Near the start of a short surface helix, an aspartate faced the binder and drew most of the charged and polar contacts in this complex. Close by lay a second aspartate and an arginine in a loop, then a proline and a threonine, and beyond them a patch of alanine, valine and leucine. The target was a Dabb family protein from Nitriliruptor, and the sequence shown may be only one domain of it. The binder was a nanobody, a single antibody domain that reaches its target mainly through three loops, CDR1 to CDR3. All the structures and binding effects described here were computed, not measured.

Target sequence: MIRHLVFFTARDPADLPTMRATFATLAAIPGVRGFEVGVNTRSDERTDDEPDLVVHAVLDDADALAAYKAHPIYQRSIAVVRPLRELRVAVDYEVDAPAPPPPTPPPPAS
Starting nanobody: EVQLVESGGGVVQPGGSLRLSCVASRIDSSLDLMAWYRQTPGNQRDWLATIDYFGFTAYADSVKGRFTVSRDNAKNTVYLQMNSLRPEDTALYYCRDSTHKYWGQGTLVTVSS

Backbone model:
């Protein structure tokens, strides 16, 4: 499986909500196995290059990643975000396919 | 140079409706990305909704289902229809041209009995 992580900064922080909402639409692209848009909590001491957002997508393989990037939703997201962002750093890496998820654990005893 | 003028603010009772307008003096329709924000005294501007040229929309959770953003490209105008208004919606409402990074002057909405 492939993990596709993309880190962004916004040119103007006022546009972060638009960027987040735009990236959230990527979850609807066929073949996405897991998806998350994260906001940096700034728990570490901030530097000038600290990212504002991370987009995390889980895809089956390189062909799935290529299809994800080619999808019209992805292309529209690029067009919306490009004038709003300053930094874009992408990391792609492979991991073994995870084991099937365990059954939902029972709720905690009250 | 882009100038943004908001209008349609006023005083309304809880449960009421208002329609805000934002008129832009110049919009490049291929690049226009417009948004609505609101601000209460002493606080940052809160994002409410975004609309792109092709009519894609997104909303903050606090207003989803109550507010609707729309546009009329022939008139260079973006609208915010606000329904089911609550006292906590009382604020100064701004439109933003996110593409060119301009703000309007704001229009005041007051929701009170």
């Amino acid at each position: 499986m492939i993990r596709h992580l993309v880190f962004f900064t916004a040119r103007d922080p006022a546009d972060l909500p638009t960027m987040r909402a735009t990236f959230a639409t990527l979850a609807a692209i066929p073949g996405v196995r897991g998806f998350e848009v994260g906001v940096n909590t700034r728990s570490d001491e901030r530097t000038d290059d600290e990212p504002d957002l991370v987009v995390h997508a889980v895809l089956d393989d390189a062909d799935a990643l290529a299809a994800y990037k080619a999808h019209p939703i992805y292309q529209r997201s690029i067009a919306v975000v490009r004038p709003l962002r300053e930094l874009r750093v992408a990391v792609d890496y492979e991991v073994d396919a995870p084991a099937p998820p365990p059954p939902t654990p029972p709720p905690p005893a009250s | 140079e882009v100038q943004l003028v908001e209008s349609g603010g006023g005083v309304v009772q809880p449960g009421g409706s208002l329609r805000l307008s934002c008129v832009a003096s110049r919009i490049d329709s291929s690049l226009d990305l417009m948004a609505w924000y609101r601000q209460t005294p002493g606080n940052q501007r809160d994002w409410l909704a975004t609309i792109d040229y092709f009519g894609f929309t997104a909303y903050a959770d606090s207003v989803k289902g109550r507010f609707t953003v729309s546009r009329d490209n022939a008139k260079n105008t973006v609208y915010l229809q606000m329904n089911s208004l609550r006292p906590e919606d009382t604020a100064l409402y701004y439109c933003r041209d996110s593409t060119h990074k301009y703000w309007g002057q704001g229009t005041l909405v007051t929701v009170s009995s």

Residues are numbered sequentially along each chain, so nanobody positions may differ from standard antibody schemes. The aspartate described above is D15 of the target. In the starting model, the binder's CDR3 supplied R96, which formed salt bridges with target D12 and D15; S98, which hydrogen-bonded to D15; and K101, which paired with D15 and lay against target R11. From CDR2, T50 hydrogen-bonded to target T18, D52 paired with target R76, and F56 covered target T25 and R76. L33 of CDR1 sat on target T18, V80 and L84. Three framework residues completed the surface: Y37 hydrogen-bonded to the backbone of target A14, W47 covered P17 and A21, and W103 rested on A14. This was the first parent sequence.

The first mutant carried T50L in CDR2. It ranked far worse than the parent sequence, which was kept. T50 had both touched target T18 and hydrogen-bonded to it, whereas the leucine mutant could not be placed reliably on the site. Leucine has no polar group to replace that hydrogen bond, which may explain the loss.

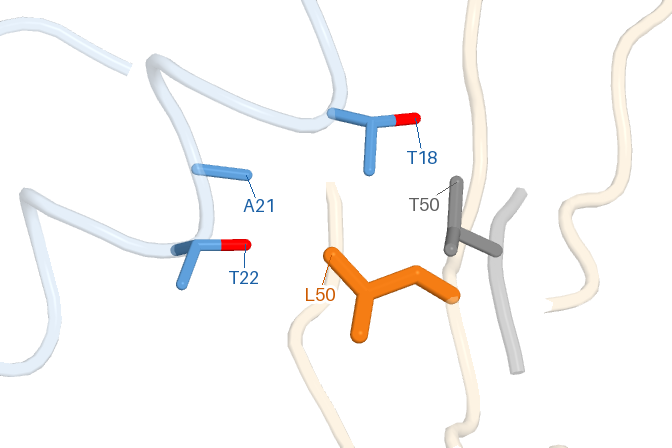
Close-up of T50L near target T18, A21 and T22, with the old side chain in gray, the new one in orange and the target's residues in blue. Here and below, any dashes link polar atoms that lie close in one sampled model; the description keeps to bonds found in a majority of the models.

Next came R96H in CDR3. This substitution was predicted to weaken binding severely, and the parent sequence stood. R96 had bridged target D12 and D15, but the mutant gave no trustworthy bound model. Histidine is mostly uncharged at neutral pH, so it was probably a poor substitute between two acids.

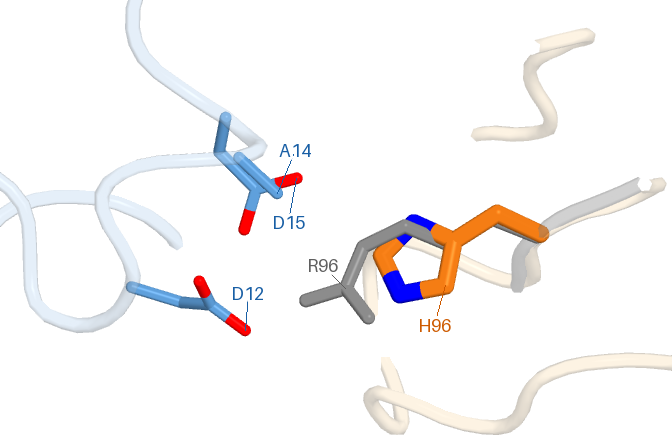
Close-up of R96H laid onto the earlier design's pose, with target D12, A14 and D15.

The following mutant carried L33I in CDR1. It ranked better than the parent sequence and replaced it. L33 had touched target T18, V80 and L84; I33 kept V80 and L84 but lost T18. The new side chain was just as greasy as the old and still suited the nonpolar pair, though a shorter contact list does not explain the gain.

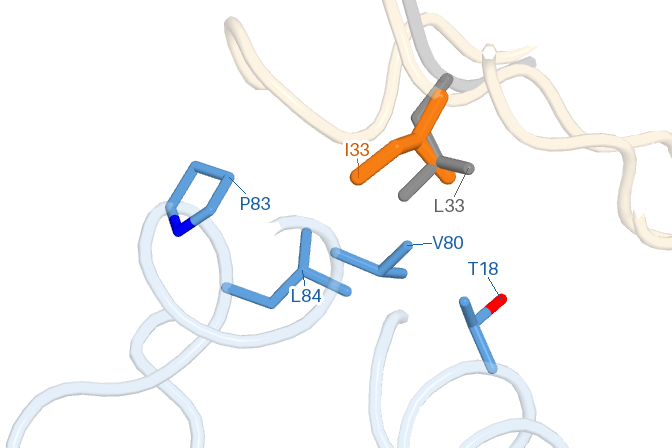
Close-up of L33I, with target T18, V80, P83 and L84.

In the parent sequence now carrying I33, R96A was tried. The mutant ranked far worse and was dropped. The salt bridges from R96 to target D12 and D15 had no possible replacement, since alanine carries no charge, and the predicted complex lost its definition. Leaving two acids without a partner is a likely cause.

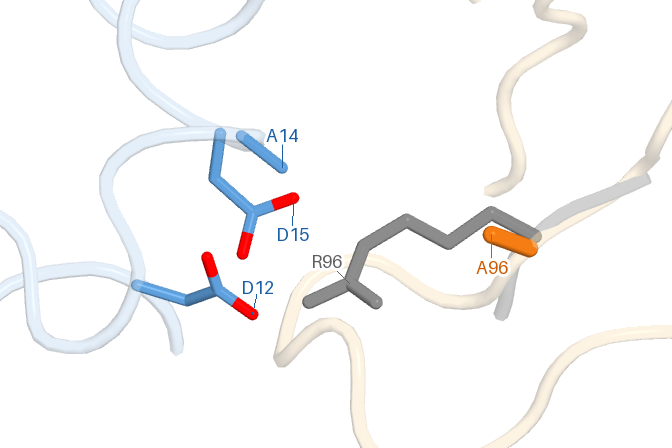
Close-up of R96A laid onto the earlier design's pose, with target D12, A14 and D15.

F56H altered the middle of CDR2. Binding was predicted to be much weaker, so the parent sequence remained. By this stage F56 was covering target A21, T22, T25 and R76; with histidine there, no dependable arrangement emerged. Histidine is also aromatic but more polar, which suggests that the greasy character of phenylalanine mattered here.

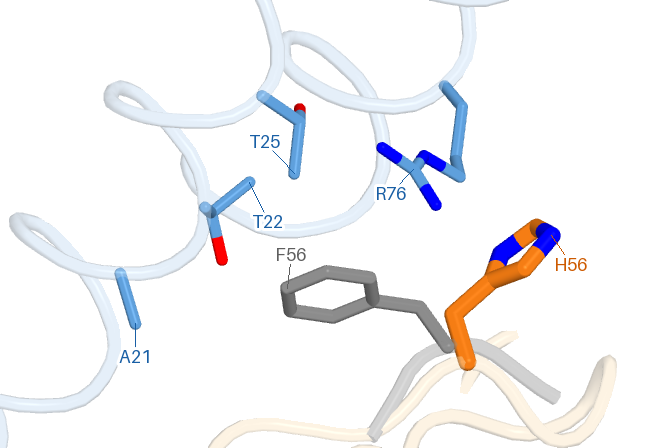
Close-up of F56H laid onto the earlier design's pose, with target A21, T22, T25 and R76.

K101R exchanged one positive side chain for another in CDR3. The mutant ranked better and became the parent sequence. K101 had paired with target D15, hydrogen-bonded to the backbone of target P83 and touched R11 and D12. R101 kept only its contact with R11, a residue of like charge. Elsewhere, binder D52 regained a salt bridge with target R76, while I33 lost its contact with L84. These mixed changes do not clearly account for the improvement.

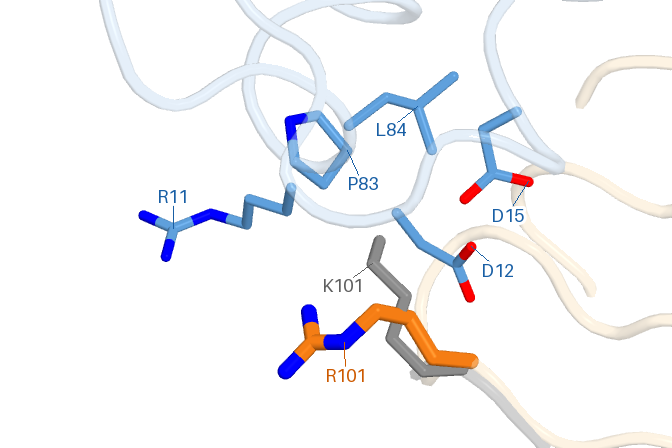
Close-up of K101R, with target R11, D12, D15, P83 and L84.

R96H was then repeated in this newer parent sequence. Again it ranked far worse, and it was not carried forward. R96 was still bridging target D12 and D15, and the histidine version again settled into no convincing pose. The altered surroundings did not rescue it, consistent with a need for a firm positive charge.

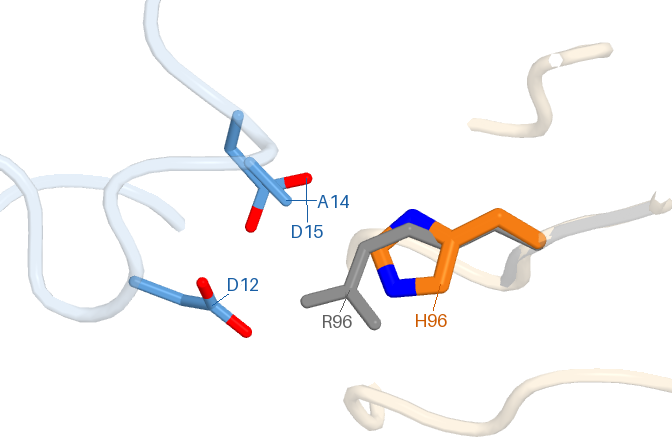
Close-up of R96H in the newer parent sequence, laid onto the earlier design's pose, with target D12, A14 and D15.

R96D reversed the charge at the same position. The predicted loss was large, and the parent sequence was retained. In place of an arginine bridging target D12 and D15, the mutant offered a third acid, and its placement on the target became unreliable. Repulsion between like charges is the probable reason.

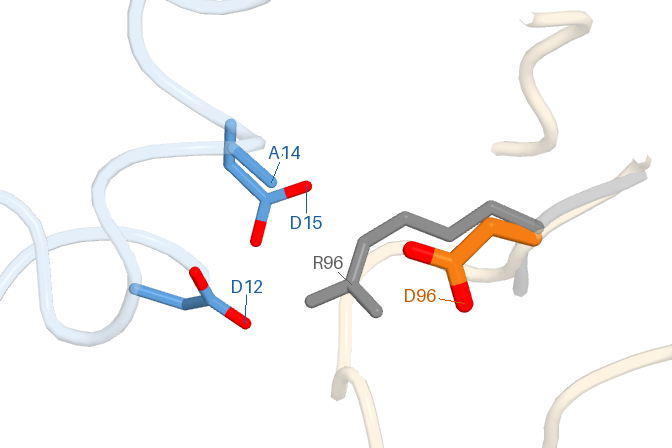
Close-up of R96D laid onto the earlier design's pose, with target D12, A14 and D15.

Two residues further along CDR3, S98R was examined. This mutant ranked far worse and was set aside. S98 had made a hydrogen bond to target D15; the arginine version had no well-defined bound state. A positive charge might have been expected to suit D15, so the much larger size of the side chain is the likelier problem.

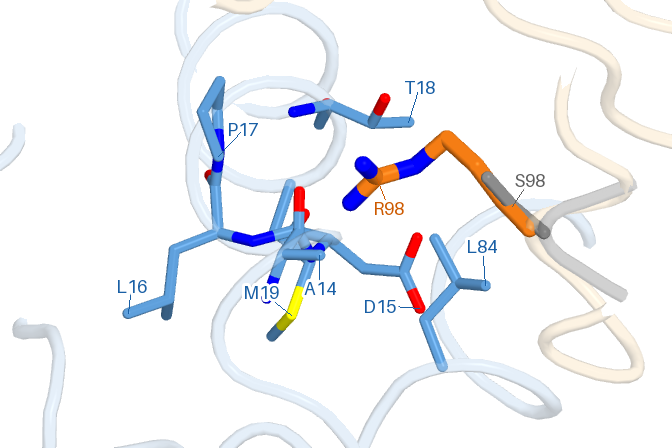
Close-up of S98R laid onto the earlier design's pose, with target A14, D15, L16, P17, T18, M19 and L84.

S98A removed the serine's hydroxyl. The mutant ranked about level with the parent sequence, which stayed in place. The hydrogen bond to target D15 disappeared, leaving A98 only lightly in contact with D15 and L84, and the salt bridge between binder D52 and target R76 was lost as well. Neither interaction, it seems, contributed much to the prediction.

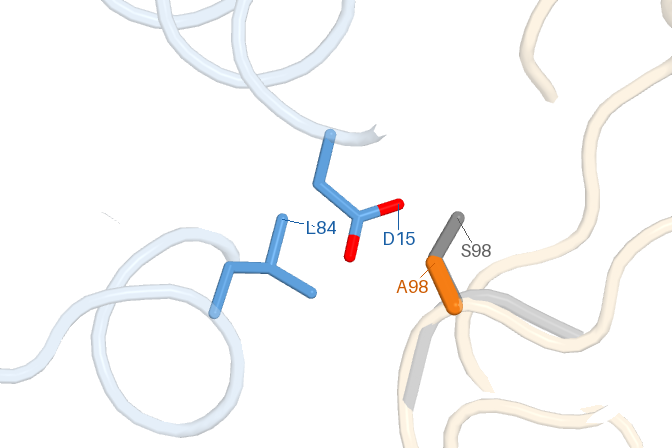
Close-up of S98A, with target D15 and L84.

S98P put a ring at this position. It was predicted to weaken binding, and the parent sequence held its place. The hydrogen bond to target D15 gave way to a contact with target L84. Because alanine also lacked that bond without a clear penalty, proline's rigidity may be to blame.

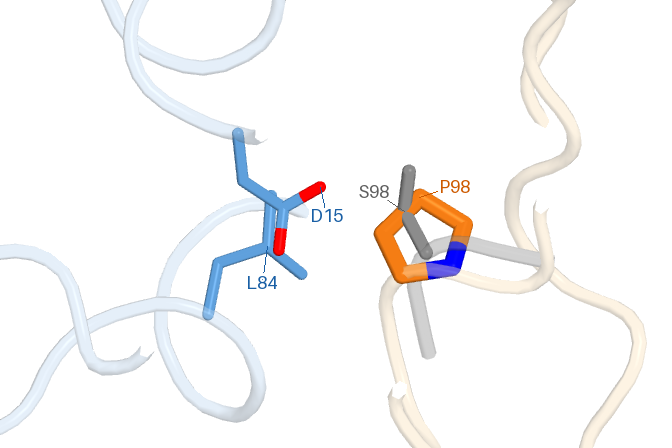
Close-up of S98P, with target D15 and L84.

A58V enlarged a small side chain at the far end of CDR2. The mutant ranked better and was adopted as the parent sequence. A58 had made only slight contact with target A21, while V58 lay firmly against it. Binder W47 also gained contact and a hydrogen bond with target T18, and F56 reached T22, although F54 moved off R76. Extra nonpolar contact probably helped.

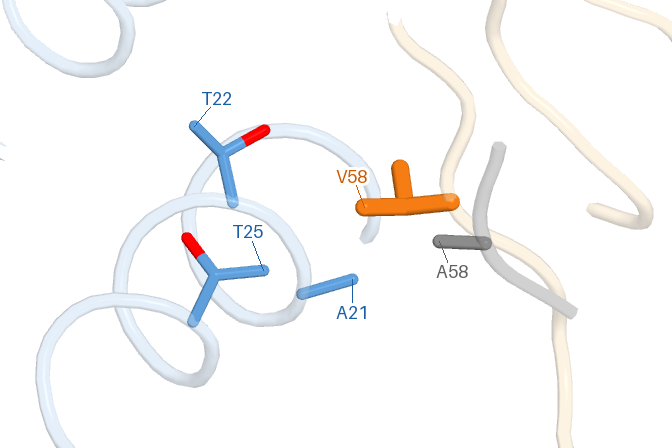
Close-up of A58V, with target A21, T22 and T25.

S98Y brought a large aromatic side chain to CDR3. It ranked far worse, leaving the parent sequence unchanged. S98 had again been hydrogen-bonded to target D15, and the tyrosine mutant yielded no credible complex. Tyrosine has a hydroxyl of its own, so bulk is a more plausible cause than lost polarity.

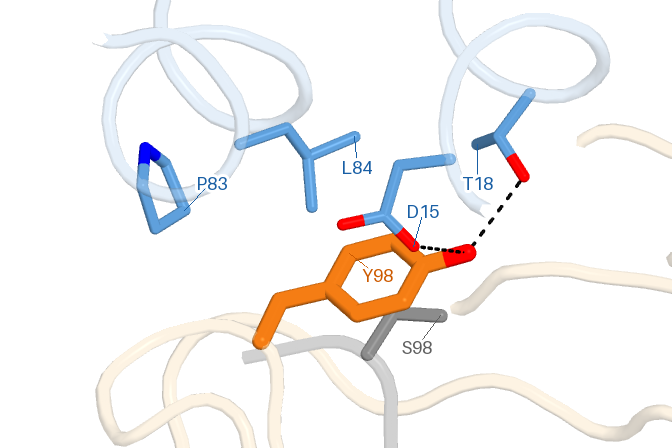
Close-up of S98Y laid onto the earlier design's pose, with target D15, T18, P83 and L84.

R101G stripped the side chain from position 101. The result was roughly equal to the parent sequence, so the substitution was not carried forward. R101 had been near target R11, which has the same charge, and G101 made no lasting contact at all. The arginine's side chain therefore appeared to add little in this model.

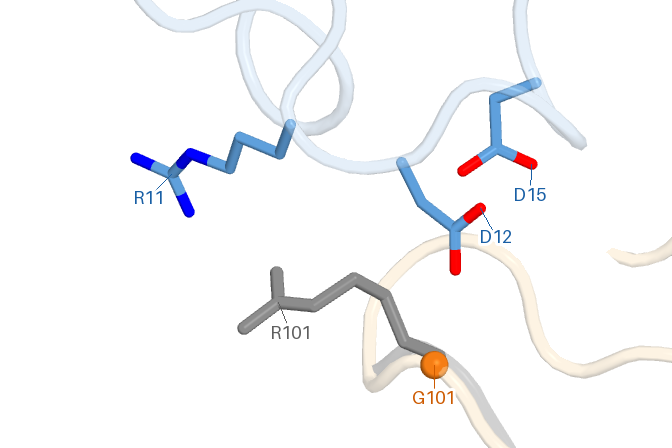
Close-up of R101G, with target R11, D12 and D15.

T50S made a conservative change in CDR2. Predicted binding was essentially unchanged, and the parent sequence was kept. Both T50 and S50 hydrogen-bonded to target T18 and lay against it. Serine is smaller but keeps a hydroxyl, which probably explains why it was tolerated.

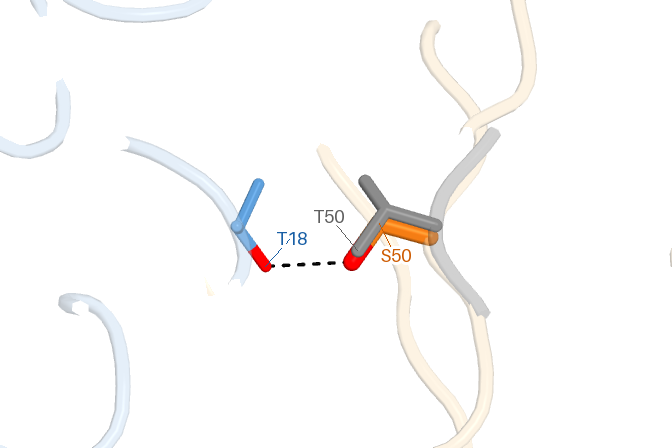
Close-up of T50S, with target T18.

D52Q replaced an acid in CDR2 with a neutral side chain. The mutant ranked on a par with the parent sequence, which was not replaced. In this parent D52 touched target V80 and no longer paired with R76, and Q52 touched V80 too. With no salt bridge to lose, removing the charge plausibly cost little.

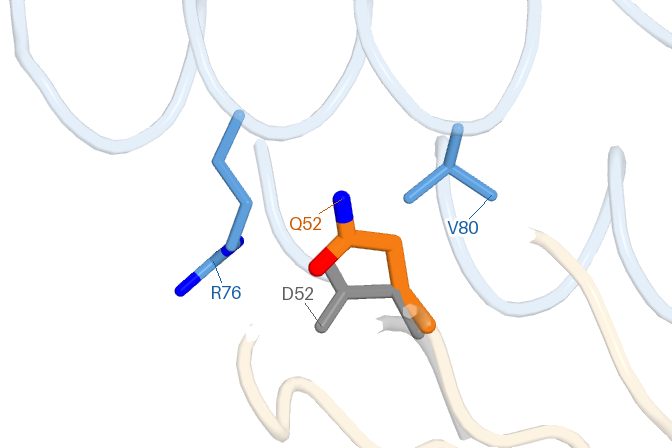
Close-up of D52Q, with target R76 and V80.

S98P was repeated, now alongside V58. It ranked worse once more, and the parent sequence survived. The same exchange took place: a hydrogen bond to target D15 was lost and a contact with target L84 was gained. The nonpolar contact evidently did not compensate, and proline's stiffness remains a reasonable suspect.

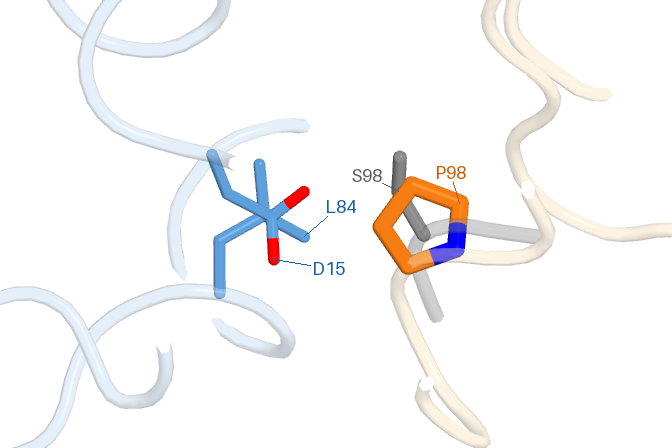
Close-up of S98P in the parent sequence carrying V58, with target D15 and L84.

F54E swapped a greasy CDR2 residue for an acidic one. No meaningful difference was predicted, and the parent sequence was retained. Neither F54 nor E54 held a steady contact with the target, so even this drastic change in chemistry probably had little to act on.

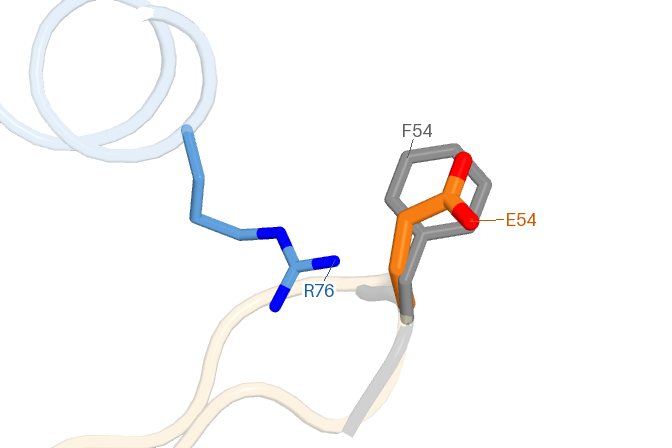
Close-up of F54E, with target R76.

M34V altered CDR1 beside I33. It ranked about the same as the parent sequence and was not adopted. M34 had no lasting contact with the target, nor did V34, which fits the flat result.

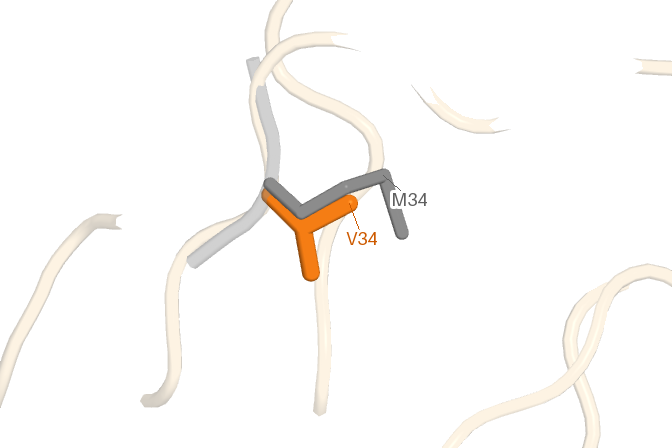
Close-up of M34V, with no target residue close enough to be drawn.

The best design was therefore the parent sequence carrying L33I, K101R and A58V. It was predicted to bind far better than the starting nanobody, and its modelled interface was confident.

Final nanobody: EVQLVESGGGVVQPGGSLRLSCVASRIDSSLDIMAWYRQTPGNQRDWLATIDYFGFTVYADSVKGRFTVSRDNAKNTVYLQMNSLRPEDTALYYCRDSTHRYWGQGTLVTVSS

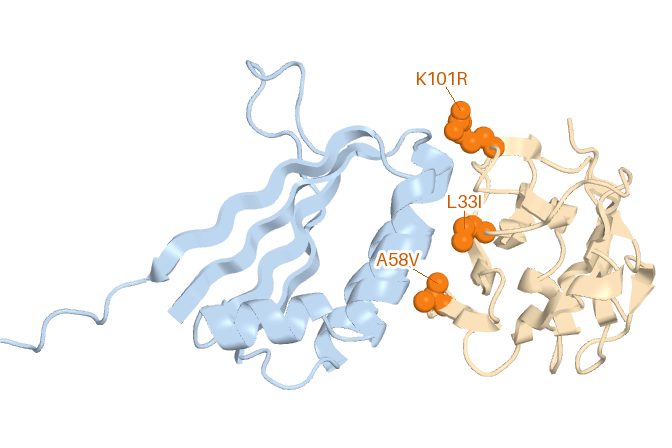
The whole final complex, with the target in pale blue, the binder in pale orange and the side chains that differ from the start shown as orange spheres.

For this target, the predictions favored a positive anchor in CDR3. R96 faced target D12 and D15, and histidine, alanine and aspartate all failed there, so arginine should be kept. Position 98 favored a small side chain: serine and alanine ranked alike, proline was worse, and arginine and tyrosine were far worse. Its hydrogen bond to D15 seemed dispensable; its small size did not.

In CDR2, position 50 called for a small side chain with a hydroxyl to meet target T18, as threonine and serine did and leucine did not. Position 56 favored phenylalanine over histidine against the helix and R76. Valine at 58 was preferred to alanine, probably because it covered target A21 better. In CDR1, isoleucine at 33 was preferred to leucine beside V80 and L84, for reasons the contacts leave open.

Other positions were more forgiving. Arginine outranked lysine at 101, yet glycine later matched it, so no firm rule follows. Changes at 52, 54 and 34 made little difference in the backgrounds tried. Y37, W47 and W103 also met the target in the final model, but they were never varied, so their importance is untested. The main things to avoid were losing the positive charge at 96, crowding position 98 and removing the hydroxyl at 50.